Scientist: The target is a putative U5 small nuclear ribonucleoprotein helicase from Spirurina, possibly just one domain. Its site combines helices and loops, and the binder is an antibody Fv.

Target: MAHVCLEKVLWCLQATELGRIASHFYCTYETMQTYNQLLKATATEIDLFRIFSMSAEFKHIMVREEEKLELQKLAEHVPVPIKESLEESSAKVNVLLQAYISQLKLEGFALQSDMVFISQSAGRLFRALFEIVLWRGWAHLAQVCDFL

Starting design: VH: DVQLQESGPSLVKPSQTLSLTCSVTGDSVRSSKWSWIRKFPGNRLEYMGFVNYRGRTLYNPSLKSRISITRDTSKNQYYLDLNSVTTEDTATYYCANLNKDYWGQGTLVTVSA VL: DIVLTQSPATLSVTPGNSVSLSCRASQSISDNLHWYQQKSHESPRLLIKYATTLQSGIPSRFSGSGSGTDFTLSINSVETEDFGMYFCQQTHGLIYTFGGGTKLEIK

Folding the sequences together gives this model.
Amino acid sequence: MAHVCLEKVLWCLQATELGRIASHFYCTYETMQTYNQLLKATATEIDLFRIFSMSAEFKHIMVREEEKLELQKLAEHVPVPIKESLEESSAKVNVLLQAYISQLKLEGFALQSDMVFISQSAGRLFRALFEIVLWRGWAHLAQVCDFL
Amino acid sequence: DVQLQESGPSLVKPSQTLSLTCSVTGDSVRSSKWSWIRKFPGNRLEYMGFVNYRGRTLYNPSLKSRISITRDTSKNQYYLDLNSVTTEDTATYYCANLNKDYWGQGTLVTVSA
Amino acid sequence: DIVLTQSPATLSVTPGNSVSLSCRASQSISDNLHWYQQKSHESPRLLIKYATTLQSGIPSRFSGSGSGTDFTLSINSVETEDFGMYFCQQTHGLIYTFGGGTKLEIK
Repeated sequence: MAHVCLEKVLWCLQATELGRIASHFYCTYETMQTYNQLLKATATEIDLFRIFSMSAEFKHIMVREEEKLELQKLAEHVPVPIKESLEESSAKVNVLLQAYISQLKLEGFALQSDMVFISQSAGRLFRALFEIVLWRGWAHLAQVCDFL
Repeated sequence: DVQLQESGPSLVKPSQTLSLTCSVTGDSVRSSKWSWIRKFPGNRLEYMGFVNYRGRTLYNPSLKSRISITRDTSKNQYYLDLNSVTTEDTATYYCANLNKDYWGQGTLVTVSA
Repeated sequence: DIVLTQSPATLSVTPGNSVSLSCRASQSISDNLHWYQQKSHESPRLLIKYATTLQSGIPSRFSGSGSGTDFTLSINSVETEDFGMYFCQQTHGLIYTFGGGTKLEIK
């Protein structure tokens, strides 16, 4: 009984801190759960972009058939490698975010519109991700986040 | 199609600064992480450092205050400066983008009096 | 600084035989380990990325295994064009590092 109660208290404290970060940066609960589940102390720059790309705020962004060739070309020029298949919706979000930060030119209007939507949320979502890393006390990963 | 080409002197005297240029075509130095690597006689590779898409740099600690990597986005070039060279800096120098598997052809730089 | 230790330093093999090359990391790097081949007077060529993924255009006799700290490059039925230097390289840290290399030579 005492062990179960202590475990529940520790779990509730974690949920409260995630709730505080989510409220401060206007992030969905689902996004915070995704970040908390996937972030690890050993995460790399590649992992950070991948995890960001899985944010619930971008669930509606889907790969259109006519976009596949342009996405492949963009992926060759983005700063950080894309490990996911470019047919995945999260890979599209990753490519578009990276195209935004490196000022790559897009030809498709639908791609441009999706990139603008991603860019409007990018700053606050990355900050929320960084706050989780700080809360967890991962000094090396915090340096990676800050360098980005 | 991306190409990287090193250029600079092949002979440098001790105590001088080794300066190399990497010319990039087919991709933007603004959009990626661009590195310098060298290969010593005896086939040992050393990662020297990079300049990234934000223009930020990190260097191999073994090179500390001797190394500087810069870029010129208008010329689509990035540069290596290695100060106070000794004969131990004799190596083949490569510019590279390891994340995209792009390598220059390499340039041999000999440091001798 | 993440140190990659390759062994053996030199490996002599008769063509047609199989070999394995070792790379050990000074700390866990997950799967962020890549294998390069470098022949005389050429730039390095990527063989395996992320420990196990064969790069496009590389013969299937090359394979990679391992995660964490211990990694292996295997060459099944070595061919004469396979002789040269082999390097492991990590992308886990902000500063990348290379292993010391293994020279694969004809016996």

Colleague: All structures and outcomes here are computed, not measured. Numbering is sequential along each chain. Binder residues carry VH or VL, and unprefixed residues are the target's.

Scientist: VH Tyr53 lies against Pro79 and Ile101, VH Arg56 hydrogen-bonds to the Asp146 and Phe147 backbone, and VL His92 touches Thr42. Should I expect VH Y53F + VH R56K + VL H92V to leave binding intact, or change it?

Colleague: Change it, for the better, by prediction, so this becomes the running best. VH Phe53 adds Leu148, VH Lys56 keeps the Asp146 bond, and the VL Val92 backbone bonds to His140, although some His77 contacts go. Extra nonpolar packing may help, but no replacement is isolated.

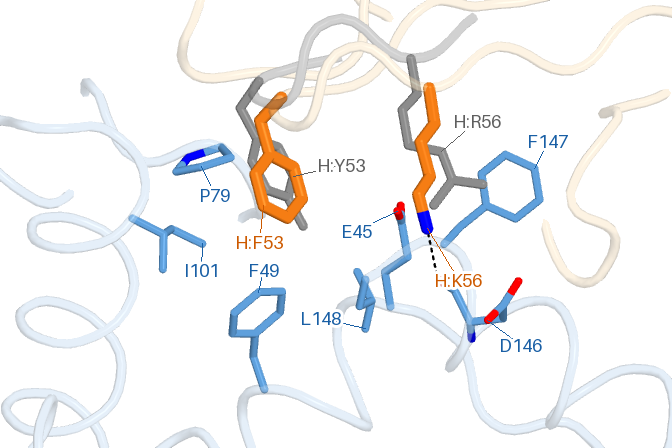
VH Y53F + VH R56K near Pro79, Ile101 and Phe147, with old side chains gray, new ones orange and target residues blue. Only one of the repeated predictions is pictured each time, with dashes for its possible hydrogen bonds; some don't hold up in repeat predictions, and the text doesn't count them.

Scientist: VH Lys100 bonds to the Val78 backbone. What is the impact of VH K100Y on binding strength?

Colleague: Predicted strength increases, and the replacement is kept. Tyrosine retains that bond and rests against Pro81, while VH Asp27 regains a bond to His77. Aromatic rings pack well against proline, which plausibly explains the gain.

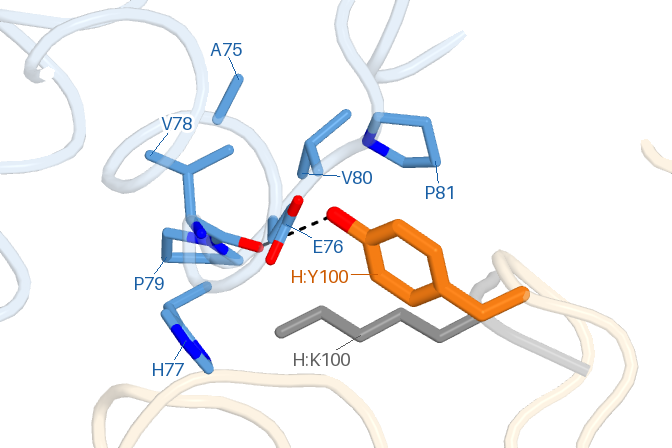
VH K100Y beside Val78 and Pro81.

Scientist: VH Ser31 grazes His77 and Ser102, VH Tyr100 holds Val78 and Pro81, and VL Val92 meets Thr42 and His140. Would VH S31F + VH Y100M + VL V92H make a poorer binder?

Colleague: Yes, a far poorer one in prediction, so the running best stands. No reliable pose emerges, leaving the loss of the tyrosine ring or crowding at VH position 31 as guesses.

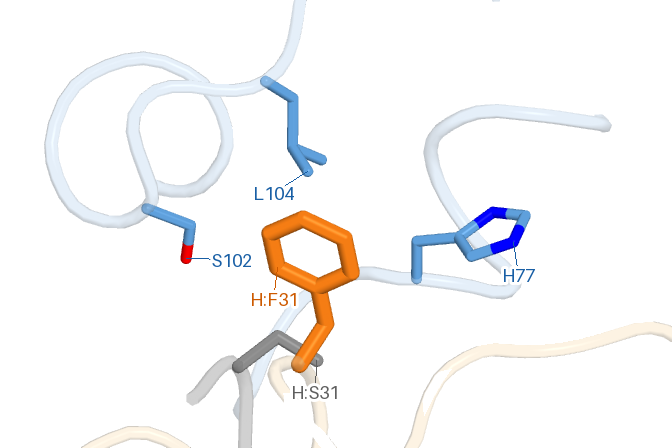
VH S31F near His77, Ser102 and Leu104.

Scientist: VH Tyr100 and VL Val92 have those same partners, and VL Tyr50 skims Ile46 and Lys83. Should I expect VH Y100D + VL Y50H + VL V92P to change binding?

Colleague: Yes, it is predicted to be much worse, and the design is dropped. Its placement is too uncertain to read contacts. Aspartate may suit Pro81 poorly, and proline constrains the backbone and removes its amide hydrogen.

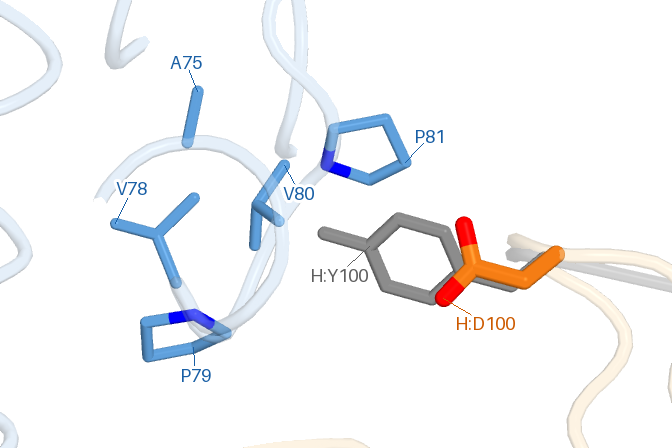
VH Y100D laid onto the running best's pose, near Val78 and Pro81.

Scientist: VL Ser30 sits against Thr42, while VH Thr57 and VL Gly93 just brush Phe147 and His140, respectively. How does VH T57I + VL S30D + VL G93D affect binding strength?

Colleague: Computed strength increases, and all three carry forward. VL Asp30 hydrogen-bonds to Thr42, while the other two remain marginal contacts. A carboxylate is a good acceptor, so that bond may contribute.

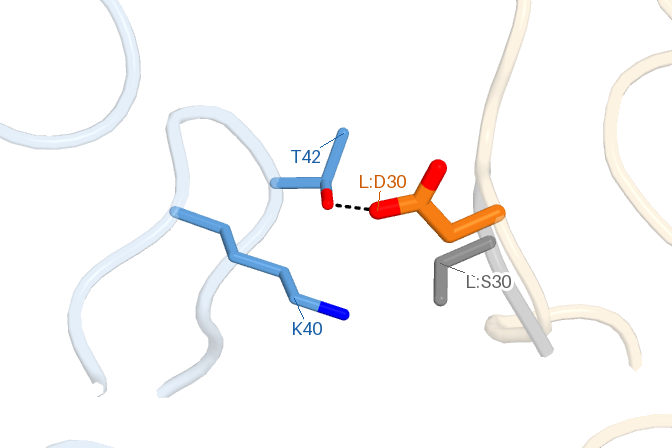
VL S30D near Lys40 and Thr42.

Scientist: VH Ser32 bonds to the Pro79 backbone. Suppose VH S32I were present. Would the binder be poorer?

Colleague: No, it is modelled as about equally good, and the running best stays. Isoleucine packs against Pro79, perhaps offsetting the loss of two hydrogen bonds there, from VH Ser32 and VH Asn99.

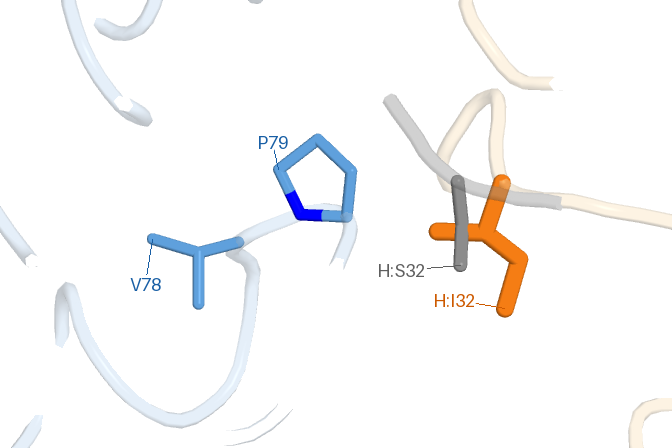
VH S32I beside Val78 and Pro79.

Scientist: VH Ser31 lightly touches Ser102 and its surroundings, VH Ile57 grazes Phe147, and VH Leu58 leans on that ring. Does VH S31T + VH I57E + VH L58Y leave binding intact, or change it?

Colleague: It changes predicted binding for the worse and is set aside. VH Thr31 packs against Ser102, and VH Tyr58 keeps Phe147 while bonding to Gln143. These contacts don't explain the decline.

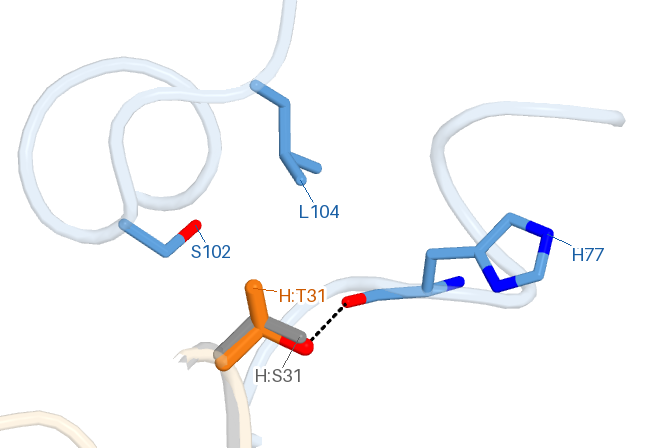
VH S31T near His77, Ser102 and Leu104.

Scientist: VH Ser32 and VH Asn99 bond to the Pro79 backbone, the latter also touching Pro81, and VL Thr91 brushes Thr44. What is the impact of VH S32I + VH N99D + VL T91S?

Colleague: Predicted binding strengthens, giving a new running best. VH Ile32 rests on Pro79, VH Asp99 keeps Pro81, and VH Tyr100 gains packing and a backbone bond at Val80. That closer fit may outweigh placing VH Asp99 near the like-charged Glu45. Since VH S32I alone is neutral, the gain probably needs at least one companion.

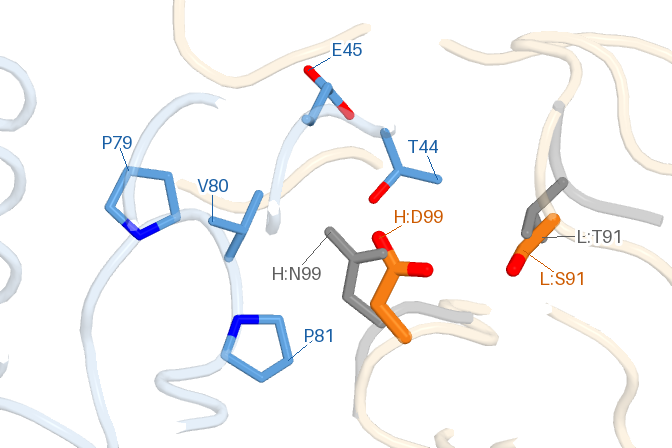
VH N99D + VL T91S near Thr44, Glu45 and Pro81.

Scientist: VH Arg30 has no stable partner, VH Lys56 contacts Asp146 and Phe147, and VL Leu94 nestles against Gln143, Val144 and Phe147. Would VH R30L + VH K56M + VL L94D give a poorer binder?

Colleague: Yes, a poorer one is predicted, so it is not kept. VH Met56 loses the Asp146 bond, VL Asp94 leaves its patch, and the salt bridge from VH Lys33 to Glu45 disappears. Removing a donor and putting charge against nonpolar side chains may both cost.

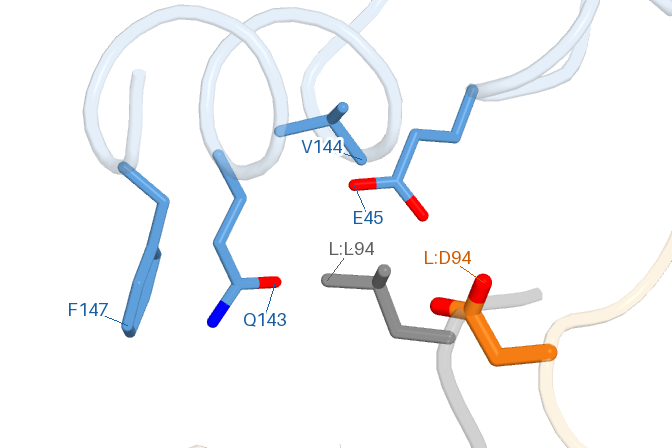
VL L94D near Gln143, Val144 and Phe147.

Scientist: VH Leu58 lies on Phe147. Should I expect VH L58M to leave binding intact, or change it?

Colleague: Leave it intact, as modelled, and leucine stays. Methionine keeps Phe147 and reaches Gln143, so either flexible nonpolar side chain seems adequate.

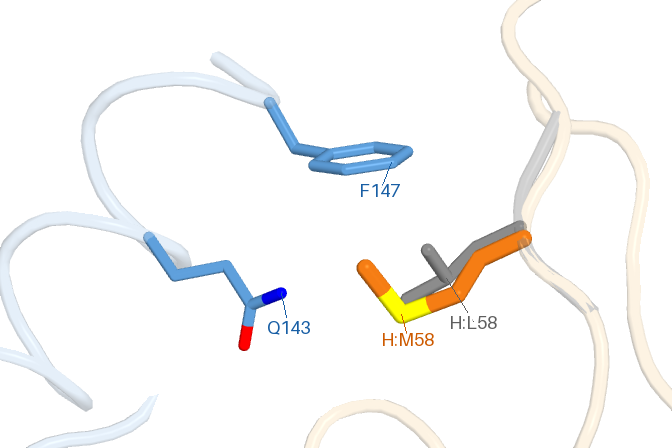
VH L58M beside Gln143 and Phe147.

Scientist: VH Ser28 touches His77, and VH Asp101 has no lasting target contact. What does VH S28V + VH D101N do to binding strength?

Colleague: Predicted strength increases, and both are adopted. VH Val28 hardly reaches His77 and VH Asn101 still lacks a partner. However, VH Val29 now packs against His77, and VH Asp27 bonds to it despite nearing Glu76. The benefit may be indirect, through loop positioning or reduced negative charge.

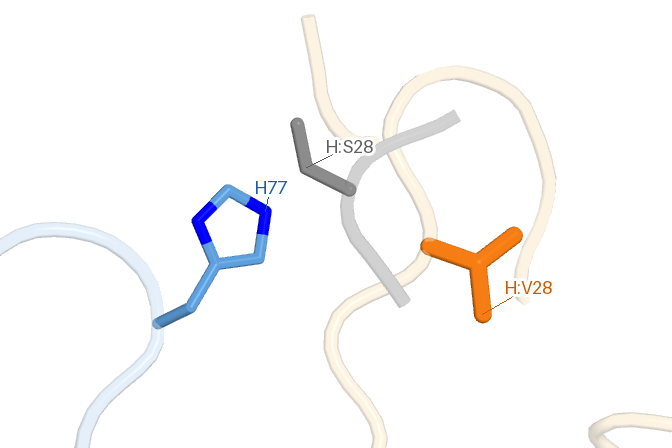
VH S28V beside His77.

Scientist: VH Asp27 has that His77 bond, VH Phe53 covers Pro79, Ile101 and Ser102, and VL Asp93 now bonds to His140. Suppose VH D27M + VH F53H + VL D93T were present. Would binding be poorer?

Colleague: No, it is expected to be about as good, and the running best is unchanged. Both bonds go, VH His53 retains only Pro79, and VL Thr93 packs against His140. Relief of the repulsion at Glu76 may balance the losses.

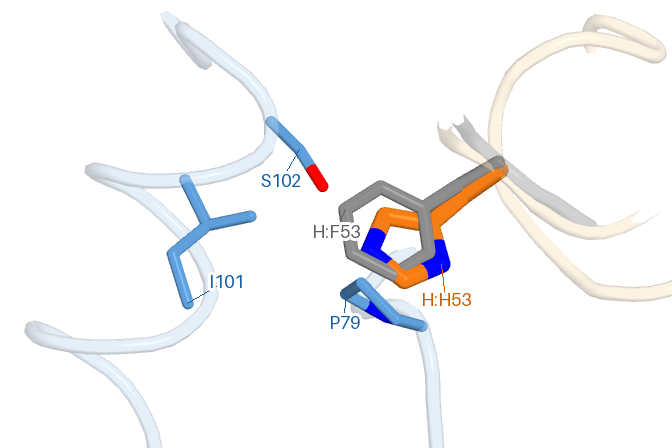
VH F53H near Pro79, Ile101 and Ser102.

Scientist: With VH Phe53 covering those same three residues, does VH F53V alone leave binding intact, or change it?

Colleague: It changes for the worse in prediction, so phenylalanine stays. Valine touches Pro79 and Ser102 but not Ile101, and contacts around His77 shift. It is probably too short to cover this patch.

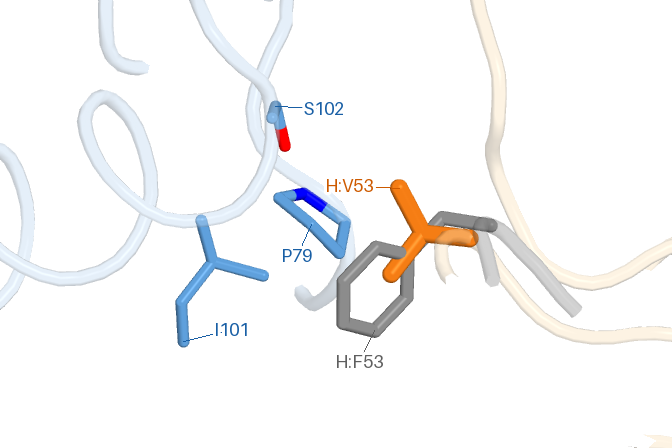
VH F53V near Pro79, Ile101 and Ser102.

Scientist: VL Ser91 scarcely reaches Thr44. What is the impact of VL S91Q?

Colleague: Computed strength is essentially unaffected, and serine remains. Glutamine only skims Thr44 and Ile46, which may be why. New contacts elsewhere, including a salt bridge from VL Asp30 to Lys40, bring no evident gain.

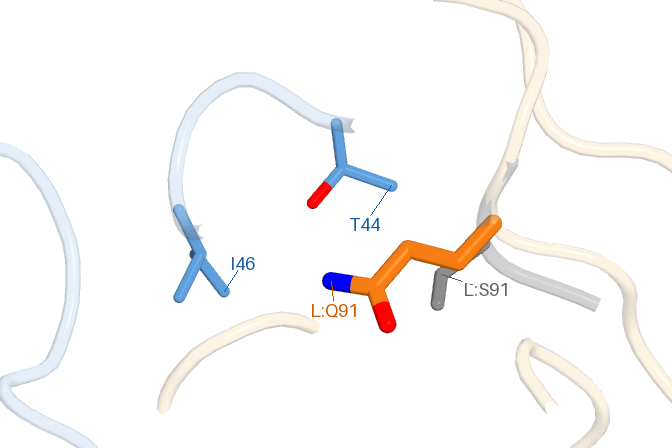
VL S91Q near Thr44 and Ile46.

Scientist: VH Lys56 bonds to the Asp146 backbone, VH Asp99 sits on Pro81 near Glu45, and VH Tyr102 grazes Glu76. Would VH K56Y + VH D99Y + VH Y102H make a poorer binder?

Colleague: Yes, a poorer one by prediction, and it is discarded. VH Tyr99 bonds to Glu45, but VH Tyr56 lacks the Asp146 bond, and VH Tyr100 loses its bonds to the Ala75 and Val80 backbone. Those losses may outweigh removing the charge repulsion.

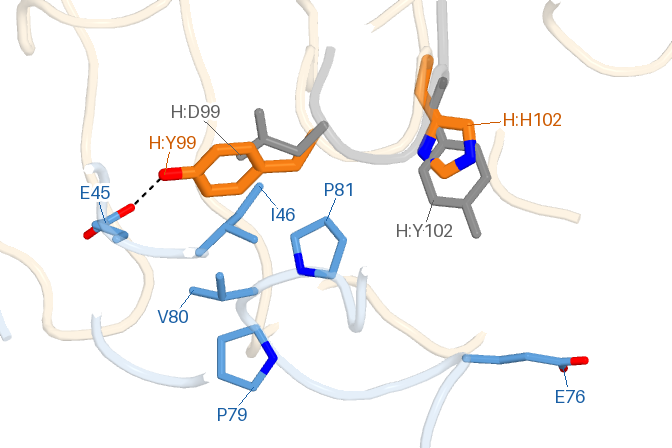
VH D99Y + VH Y102H near Glu45, Glu76 and Pro81.

Scientist: VH Ile32 rests on Pro79, VH Leu58 on Phe147, and VL Ser91 brushes Thr44. Should I expect VH I32A + VH L58E + VL S91H to change binding?

Colleague: Yes, predicted binding is far worse, so the running best holds. VH Ala32 trades packing for a bond between its backbone and that of Pro79, VH Glu58 still meets Phe147, and bonds to His77 and Ala75 vanish elsewhere. Charge against an aromatic ring is one plausible cause, though it is not isolated.

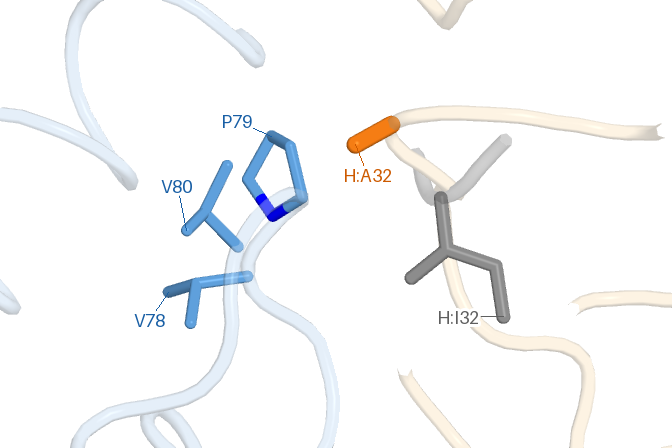
VH I32A near Val78, Pro79 and Val80.

Scientist: VH Val29 lies against His77. How does VH V29N affect binding strength?

Colleague: Modelled strength is about the same, so valine stays. Asparagine keeps His77 and bonds to the Glu76 and Val78 backbone. The new bonds may only repay the cost of stripping water from its amide.

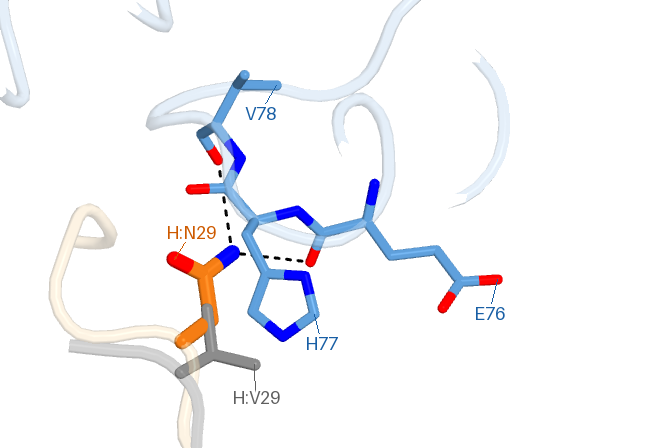
VH V29N near Glu76, His77 and Val78.

Scientist: Which design is best overall?

Colleague: The one completed by VH S28V + VH D101N, which is predicted to bind far better than the start.

Final design: VH: DVQLQESGPSLVKPSQTLSLTCSVTGDVVRSIKWSWIRKFPGNRLEYMGFVNFRGKILYNPSLKSRISITRDTSKNQYYLDLNSVTTEDTATYYCANLDYNYWGQGTLVTVSA VL: DIVLTQSPATLSVTPGNSVSLSCRASQSIDDNLHWYQQKSHESPRLLIKYATTLQSGIPSRFSGSGSGTDFTLSINSVETEDFGMYFCQQSVDLIYTFGGGTKLEIK

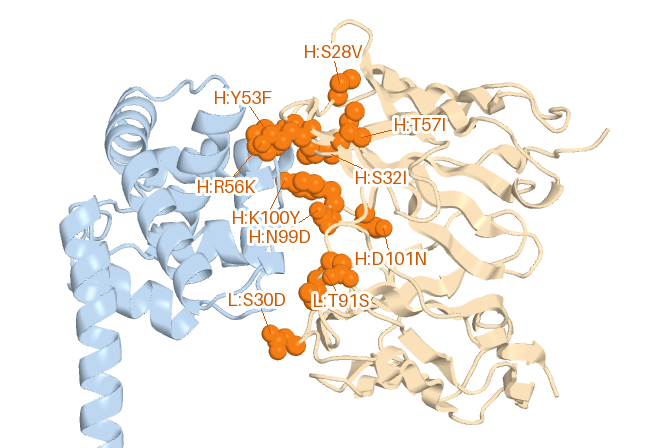
The whole final complex, with the target pale blue, the binder pale orange and side chains that differ from the start as orange spheres.

Scientist: What does this target want from a binder?

Colleague: The predictions favor aromatic rings against the loop from Val78 to Pro81. Single replacements support tyrosine over lysine at VH 100, where it combines packing with backbone bonds, and phenylalanine over valine at VH 53, where it spans Pro79 and Ile101.

Around Phe147, they favor nonpolar side chains: VH Phe50, VL Leu94, and leucine or methionine at VH 58. Beside these, VH Arg54 and VH Lys56 donate hydrogen bonds to the target backbone. The favored interface also has salt bridges from VH Lys33 to Glu45 and VL Asp31 to Lys83, and hydrogen bonds from VL Asp30 to Thr42 and VL Asp93 to His140.

The predictions argue against acidic residues at VH 58 or VL 94, losing the backbone bond made by VH 56, and giving up VH Tyr100 along with VL Val92, though these warnings come from combined replacements. Extra hydrogen bonds alone do not guarantee stronger predicted binding.